Designing an antibody against a Rhodoplanes elegans protein

The binder covers a surface of strands and adjoining loops, with both nonpolar and charged side chains, on a C-type lysozyme inhibitor domain-containing protein from Rhodoplanes elegans. It is an antibody Fv, with heavy (HC) and light (LC) chains each numbered sequentially and binding loops called CDRs. All complexes here are computer models, and every outcome is predicted from them, not measured.

Target sequence: MYITASAIVISLVVAAGAQEGQRLSCTGAMIEPTALAKTPQTIQVTVKSGNVSVDAGGKTTDARVVSNNTIQLKFEAGDLVGEYFHYTGQLFIIYPSGHLAQMTCSKK

Starting design: VH: QVKLVESGGGVVQPGRSLRLSCEASGFTFRKYAIHWVRQAPGKGLEWVAVIIRGGDYTYYADSVKGRFTISRDNSKNTVFMQMDSLRAEDTAVYYCHRASILFINDVEYWGQGTLVTVSS VL: DIQMTQSPSTLSASVGDRVTITCRASQFLAIFSAWYQQKPGKAPKLLIYKISILHSGVPSRFSGSGSETHFTLTISSLQPDDVATYYCQEGFLVPTTFGQGTKVEIK

Structure prediction before any mutation:
Amino acid sequence: MYITASAIVISLVVAAGAQEGQRLSCTGAMIEPTALAKTPQTIQVTVKSGNVSVDAGGKTTDARVVSNNTIQLKFEAGDLVGEYFHYTGQLFIIYPSGHLAQMTCSKK
Amino acid sequence: QVKLVESGGGVVQPGRSLRLSCEASGFTFRKYAIHWVRQAPGKGLEWVAVIIRGGDYTYYADSVKGRFTISRDNSKNTVFMQMDSLRAEDTAVYYCHRASILFINDVEYWGQGTLVTVSS
Amino acid sequence: DIQMTQSPSTLSASVGDRVTITCRASQFLAIFSAWYQQKPGKAPKLLIYKISILHSGVPSRFSGSGSETHFTLTISSLQPDDVATYYCQEGFLVPTTFGQGTKVEIK
């Protein structure tokens, strides 16, 4: 009589994308569209209720989440567009004026 | 289908003006920056101007600054370029270009171009 | 303004050869570097963007690399269909500049 041990394969379901309440503390530079001059910039990003709150220089902008998956978090507010890449921790924000925030973020 | 069609090119004398048009279809026009890029006969590509989404912000190459004006009419899905004080060196094929933007999977499109010849 | 310098201006090679085109920029904006292919009488076609990402439908024999101000486009095995002029571009929305172009020919 052979007793065979059955291996139980447990598949872990990994949550995709950024989670509710996640905070990103970002540092980097604001790049001017015409002169390519860089100025230091700090940005806080918080994910909440299908939106993203972007706090820069004491001003808070609420942006709508466009896509939230394992590759990136995309968001927009009017003509402002942002994209955060989970793999690299990089954040890019294009402002209506054509200014670019190029940032590196850490999770809090 | 995404489509960009330039028009308004022609032959003009130095010092005169032309107005180019670029009519767009097949995408949400107001969400994209639109560029003008030119190519003189037998020469390379030269960026000329851009109009940012919404239309409030425009930027120009130094070679055309003060002479060319880019504008857009989002209700007509059209970008314009008014070219004043034309010079011989402005002779080129002018392309309307919707560049790829920030997102990895964006697609870029070019029109077929319209020829501007500035000669006496 | 960003200045982009390509080399060589003209490149002649045999079918199957590995060819490399270089582009140097006067300022750092490497992440937004792109390469375009243009055939006579046609509008330019995007090959590579963000330094090394192949645009959809581009053959895998094309590759891009680089950092800071130095970028390369490589064709691992030149084909007759690759006869064209190649342009690098650095910049994003504004300012954008193109290299002078590299004409690739078959010997």

Residues marked HC or LC belong to the binder, and all others to the target.

1. What happens with HC p.Arg30Ser (CDR-H1), HC p.Asp56Gly (CDR-H2), HC p.Ile104Arg (CDR-H3) and LC p.Val94Leu (CDR-L3)? The mutant comes out behind the starting design in the prediction. Neither has a dependable placement on the target, so contacts cannot tell us why.

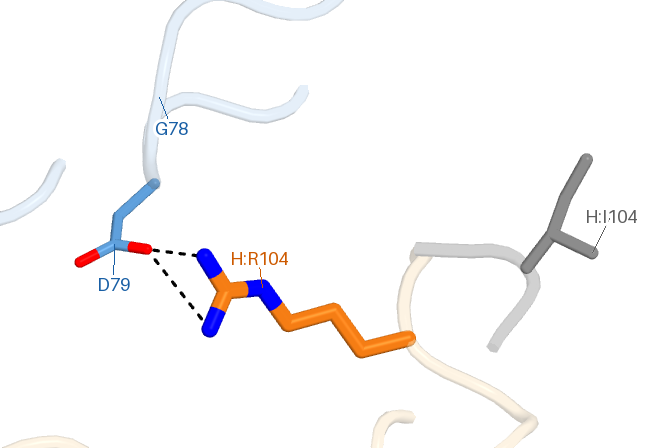
HC p.Ile104Arg with target Gly78 and Asp79, the old binder overlaid on the new pose, showing the old side chain in gray, the new in orange and target residues in blue. Dashes in these pictures mark polar contacts in a single prediction; the text counts only contacts that most of the models share.

2. How do HC p.Arg53Asp (CDR-H2), HC p.Phe103Glu and HC p.Ile104Tyr (CDR-H3), and LC p.Pro95Lys (CDR-L3) fare? Predicted affinity is lower than at the start. Charge shifts at several positions, but the binding mode stays uncertain and offers no explanation.

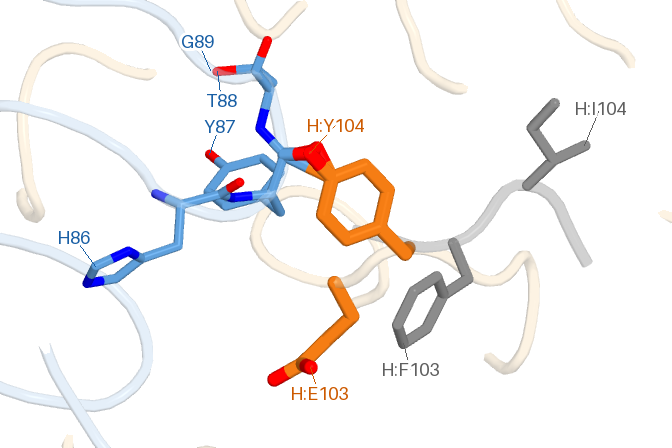
HC p.Ile104Tyr and p.Phe103Glu with target His86, Tyr87 and Thr88, the old binder overlaid on the new pose.

3. What does HC p.Tyr57Leu do alone in CDR-H2? It is inferior to the start by the score. Leucine lacks tyrosine's ring and hydroxyl, but without a reliable complex we cannot say which matters.

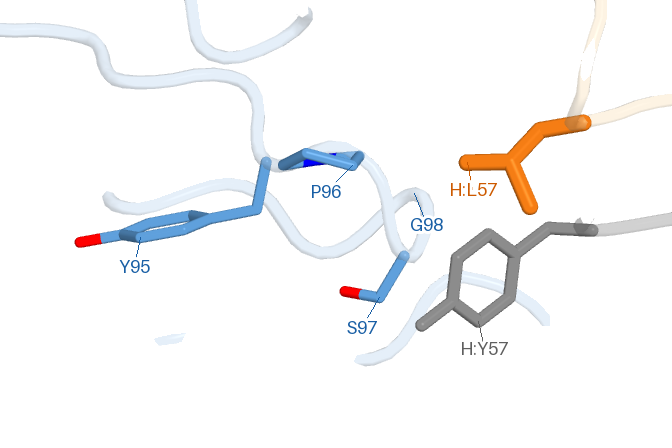
HC p.Tyr57Leu with target Tyr95, Pro96 and Ser97.

4. What about HC p.Arg30Gly in CDR-H1 with HC p.Phe103Thr in CDR-H3? This pair falls behind in the prediction. Both side chains shrink, the docking remains unresolved, and the starting design stays.

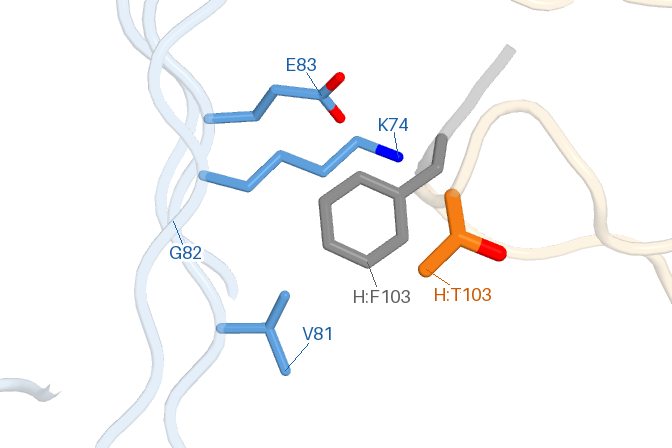
HC p.Phe103Thr with target Lys74, Val81 and Glu83.

5. Where do HC p.Leu102Phe in CDR-H3 and LC p.Pro95Arg in CDR-L3 lead? The mutant comes out ahead in the prediction and becomes the best design so far. A credible complex emerges, with HC Phe102 resting against Lys74, Val81 and Glu83, while LC Arg95 only grazes Pro33 and Thr34. A flat ring plausibly suits the valine and the hydrocarbon stems of those charged residues, though the changes are not tested separately.

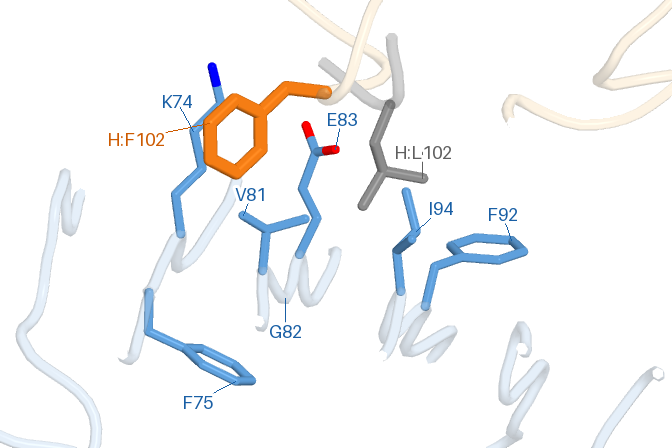
HC p.Leu102Phe with target Lys74, Val81 and Glu83.

6. What follows from HC p.Ile104Phe in CDR-H3 and LC p.Ala30Glu in CDR-L1? Predicted affinity is about level with the best design so far, and neither is kept. HC residue 104 retains its backbone hydrogen bond to Lys74 but trades Phe85 for Ile71 and Gln72. LC residue 30 has no lasting contact either way. HC Arg53 loses its hydrogen bond to the Gly78 backbone and its salt bridge with Asp79, so gains and losses may cancel.

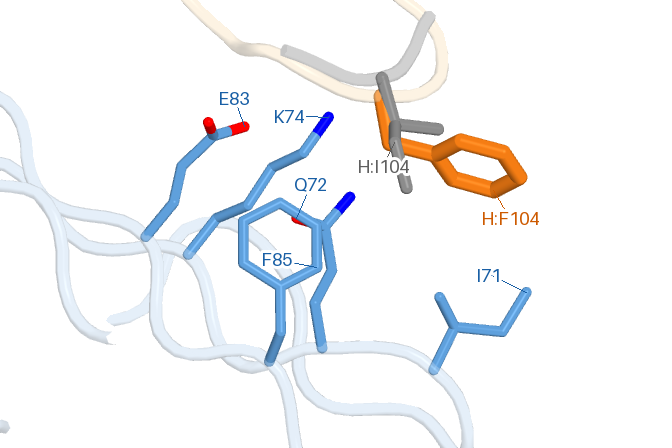
HC p.Ile104Phe with target Ile71, Gln72, Lys74 and Phe85.

7. How does the design respond to HC p.Arg53Lys and HC p.Tyr59Val (CDR-H2), HC p.Ile104Val (CDR-H3) and LC p.Leu93Asp (CDR-L3)? Predicted affinity is far lower, and the mutant has no trustworthy placement. Beforehand, HC Arg53 pairs with Asp79, HC Tyr59 lies against Pro33 and Thr34 and hydrogen-bonds to the Ser97 backbone, HC Ile104 meets Phe85, and LC Leu93 meets Ile94. Valine cannot supply tyrosine's hydroxyl, and aspartate suits a nonpolar neighbor poorly, so either could contribute.

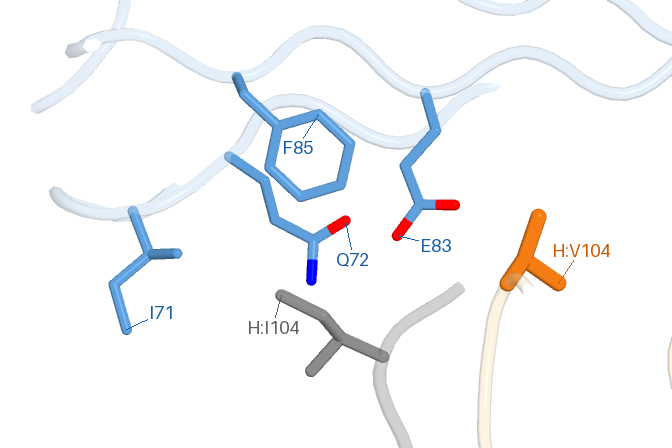
HC p.Ile104Val with target Ile71, Gln72 and Phe85, the mutant overlaid on the earlier pose.

8. What comes of HC p.Lys31Leu (CDR-H1), LC p.Phe32Asn (CDR-L1), and LC p.Phe92Tyr and LC p.Val94Leu (CDR-L3)? The mutant is inferior by the score, and its docking becomes uncertain. Leucine cannot continue the salt bridge from HC Lys31 to Glu76, though it removes a like charge near Arg64. Both LC phenylalanines originally touch Leu100, with LC Phe92 also reaching Leu36, while LC Val94 meets Pro33 and Gly98. Added polarity may fit this greasy patch badly.

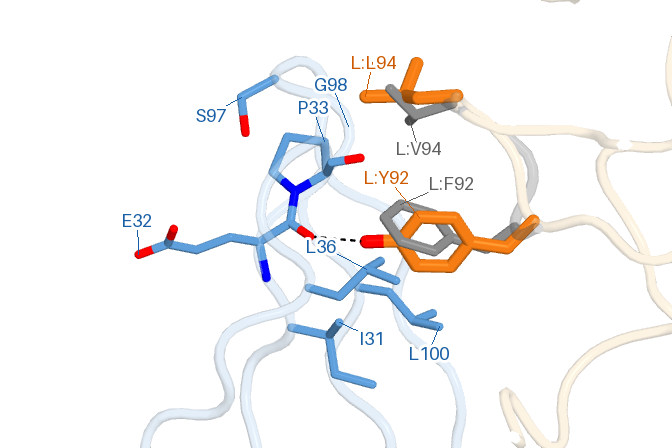
LC p.Phe92Tyr and p.Val94Leu with target Pro33, Leu36, Gly98 and Leu100.

9. And HC p.Arg53Asn (CDR-H2), HC p.Ile104Asn (CDR-H3), LC p.Leu29Val (CDR-L1) and LC p.Val94Phe (CDR-L3)? They land far behind in the prediction, with no reliable complex. Asparagine offers neither arginine's charge for Asp79 nor isoleucine's nonpolar surface for Phe85. A ring at LC 94 might also crowd Pro33 and Gly98, whereas the original LC Leu29 merely brushes Ile31 and Gln102.

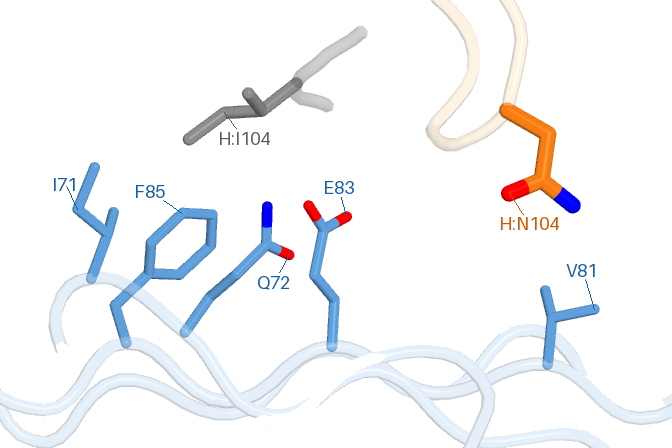
HC p.Ile104Asn with target Ile71, Gln72 and Phe85, the mutant overlaid on the earlier pose.

10. What is the effect of HC p.Arg53Pro (CDR-H2), HC p.Ile104Leu (CDR-H3), and LC p.Phe28Leu and LC p.Leu29Gln (CDR-L1)? Predicted affinity is lower, and the binding mode is unclear. The original LC residues only skim Lys38, Ile31 and Gln102, and leucine keeps HC 104, previously against Phe85, nonpolar. Proline is a reasonable suspect, since it forfeits arginine's bonds to Gly78 and Asp79 and constrains the loop.

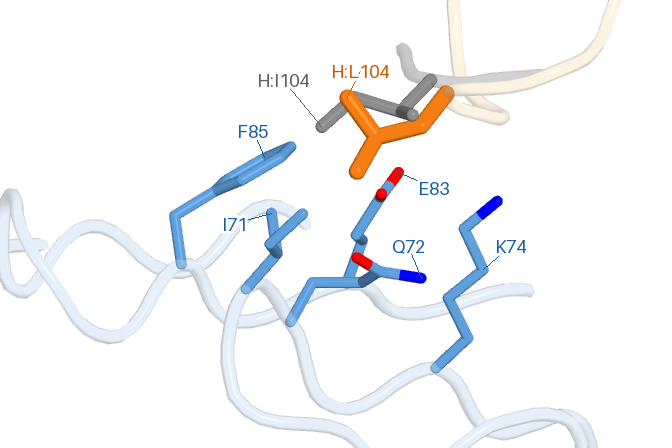
HC p.Ile104Leu with target Ile71, Lys74 and Phe85.

11. How do HC p.Gly54Glu and HC p.Tyr59Gly (CDR-H2), HC p.Phe102Val (CDR-H3) and LC p.Arg95Leu (CDR-L3) perform? The mutant is far inferior by the score and cannot be placed with confidence. It gives up the rings that cover Pro33 and Val81, along with LC Arg95's light touch on Pro33 and Thr34. It also adds an acid where HC Gly54 approaches Asp79. Lost packing and repulsion are both plausible causes.

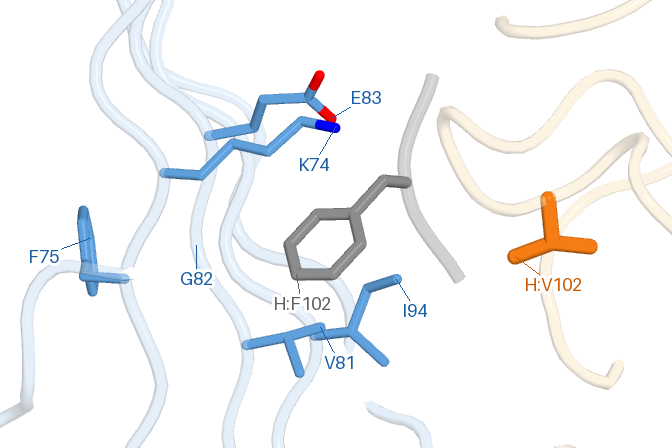
HC p.Phe102Val with target Lys74, Val81 and Glu83, the mutant overlaid on the earlier pose.

12. What if HC p.Ile52Leu (CDR-H2) and HC p.Phe103Leu (CDR-H3) accompany HC p.Ile104Phe and LC p.Ala30Glu? Predicted affinity is higher, and all four are carried forward. HC Leu52 settles against Ser97, which isoleucine only grazes. HC Leu103 keeps Phe92 and the backbone hydrogen bond to Glu83 but sheds packing against Glu83 and Phe85. HC Phe104 preserves isoleucine's contacts with Phe85 and Lys74. LC Glu30 remains unengaged, and LC Val94 leaves Gly98. Comparison with mutant 6 points to one or both leucines, perhaps because a smaller HC 103 makes room for the neighboring ring.

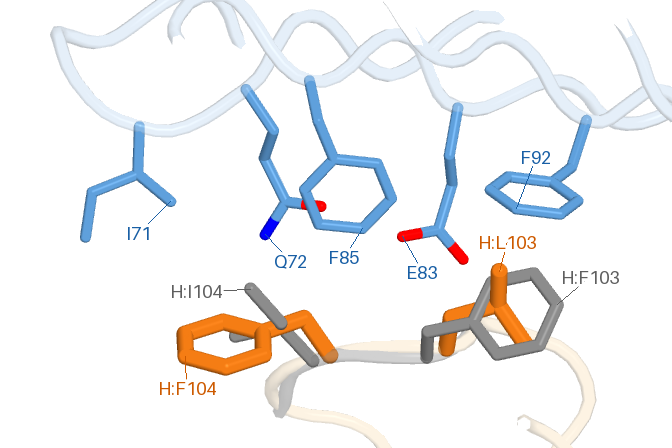
HC p.Ile104Phe and p.Phe103Leu with target Glu83, Phe85 and Phe92.

13. What does HC p.Asn105Asp do in CDR-H3? This single change is superior by the score and is kept. Asparagine scarcely reaches Gln72 and Lys74, whereas the similarly sized aspartate forms a salt bridge with Lys74. HC Leu103 also gains Leu100, and HC Phe104 gains Glu83. These additions apparently outweigh the like charge of nearby Glu83 and the loss of HC Lys31's bridge to Glu76.

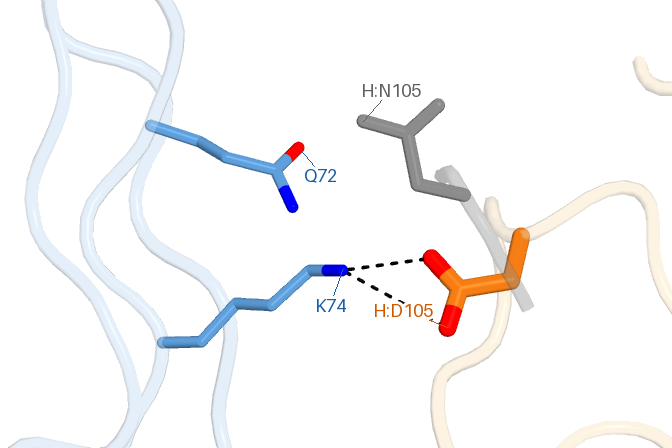
HC p.Asn105Asp with target Gln72 and Lys74.

14. How about HC p.Ser100Gly and HC p.Val107Glu, both in CDR-H3? The prediction puts the pair ahead, making this the best design so far. Neither position touches the target consistently, before or after. Elsewhere, LC Glu30 now lies against Lys38 and forms a salt bridge with it, while HC Arg53 loses bonds to Glu76 and Gly78, and LC Arg95 loses one to the Thr34 backbone. The benefit may be indirect, through loop shape, but the contacts do not settle it.

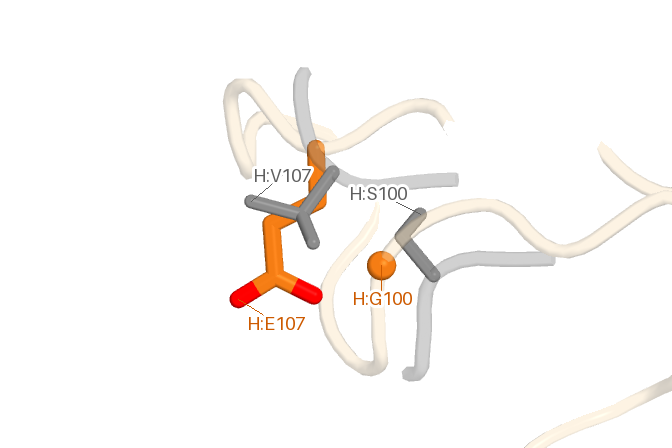
HC p.Ser100Gly and p.Val107Glu, with no target residue near enough to draw.

15. What does LC p.Ile51Phe do in CDR-L2? Predicted affinity is essentially unchanged, and the change is not kept. The ring just brushes Ile3, where isoleucine has no stable contact. HC Arg53 regains its bridge to Glu76, but packing is lost between LC Ile2 and Leu36 and between LC Glu30 and Lys38, suggesting an even trade.

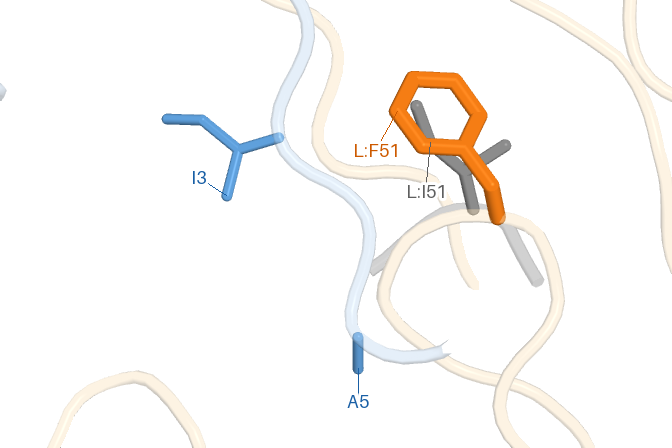
LC p.Ile51Phe with target Ile3 and Ala5.

The best design overall is mutant 14, which combines the changes of mutants 5, 12, 13 and 14. It comes out far ahead of the start in the prediction, with a confidently modeled interface.

Final design: VH: QVKLVESGGGVVQPGRSLRLSCEASGFTFRKYAIHWVRQAPGKGLEWVAVILRGGDYTYYADSVKGRFTISRDNSKNTVFMQMDSLRAEDTAVYYCHRAGIFLFDDEEYWGQGTLVTVSS VL: DIQMTQSPSTLSASVGDRVTITCRASQFLEIFSAWYQQKPGKAPKLLIYKISILHSGVPSRFSGSGSETHFTLTISSLQPDDVATYYCQEGFLVRTTFGQGTKVEIK

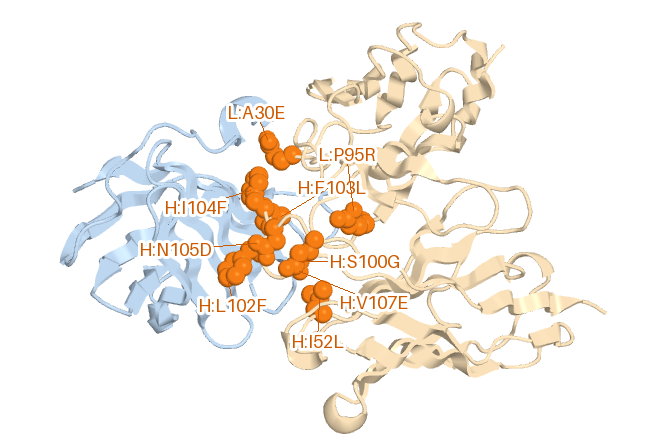
The final complex, with the target pale blue, the binder pale orange and side chains that differ from the start as orange spheres.

The predictions favor a nonpolar CDR-H3 segment across the target's strands: HC Phe102 against Lys74, Val81, Gly82 and Glu83, HC Leu103 against Phe92, Ile94 and Leu100, and HC Phe104 against Ile8, Phe85 and Phe92. The latter two also hydrogen-bond to Glu83 through their backbones. Around this core, HC Leu52, HC Tyr57 and HC Tyr59 cover the Pro96–Ser97 loop, LC Phe92 meets Ile31 and Leu100, and LC Val94 meets Pro33.

The models also favor complementary charges: an acid at HC 105 for Lys74, the best-isolated improvement, another at LC 30 for Lys38, and bases at HC 30 and HC 31 for Asp79 and Glu76. They disfavor mutants that strip the rings from HC 57, HC 59 or HC 102, replace HC Arg53, or put polar groups against nonpolar patches, although most of these warnings rest on changes made in groups.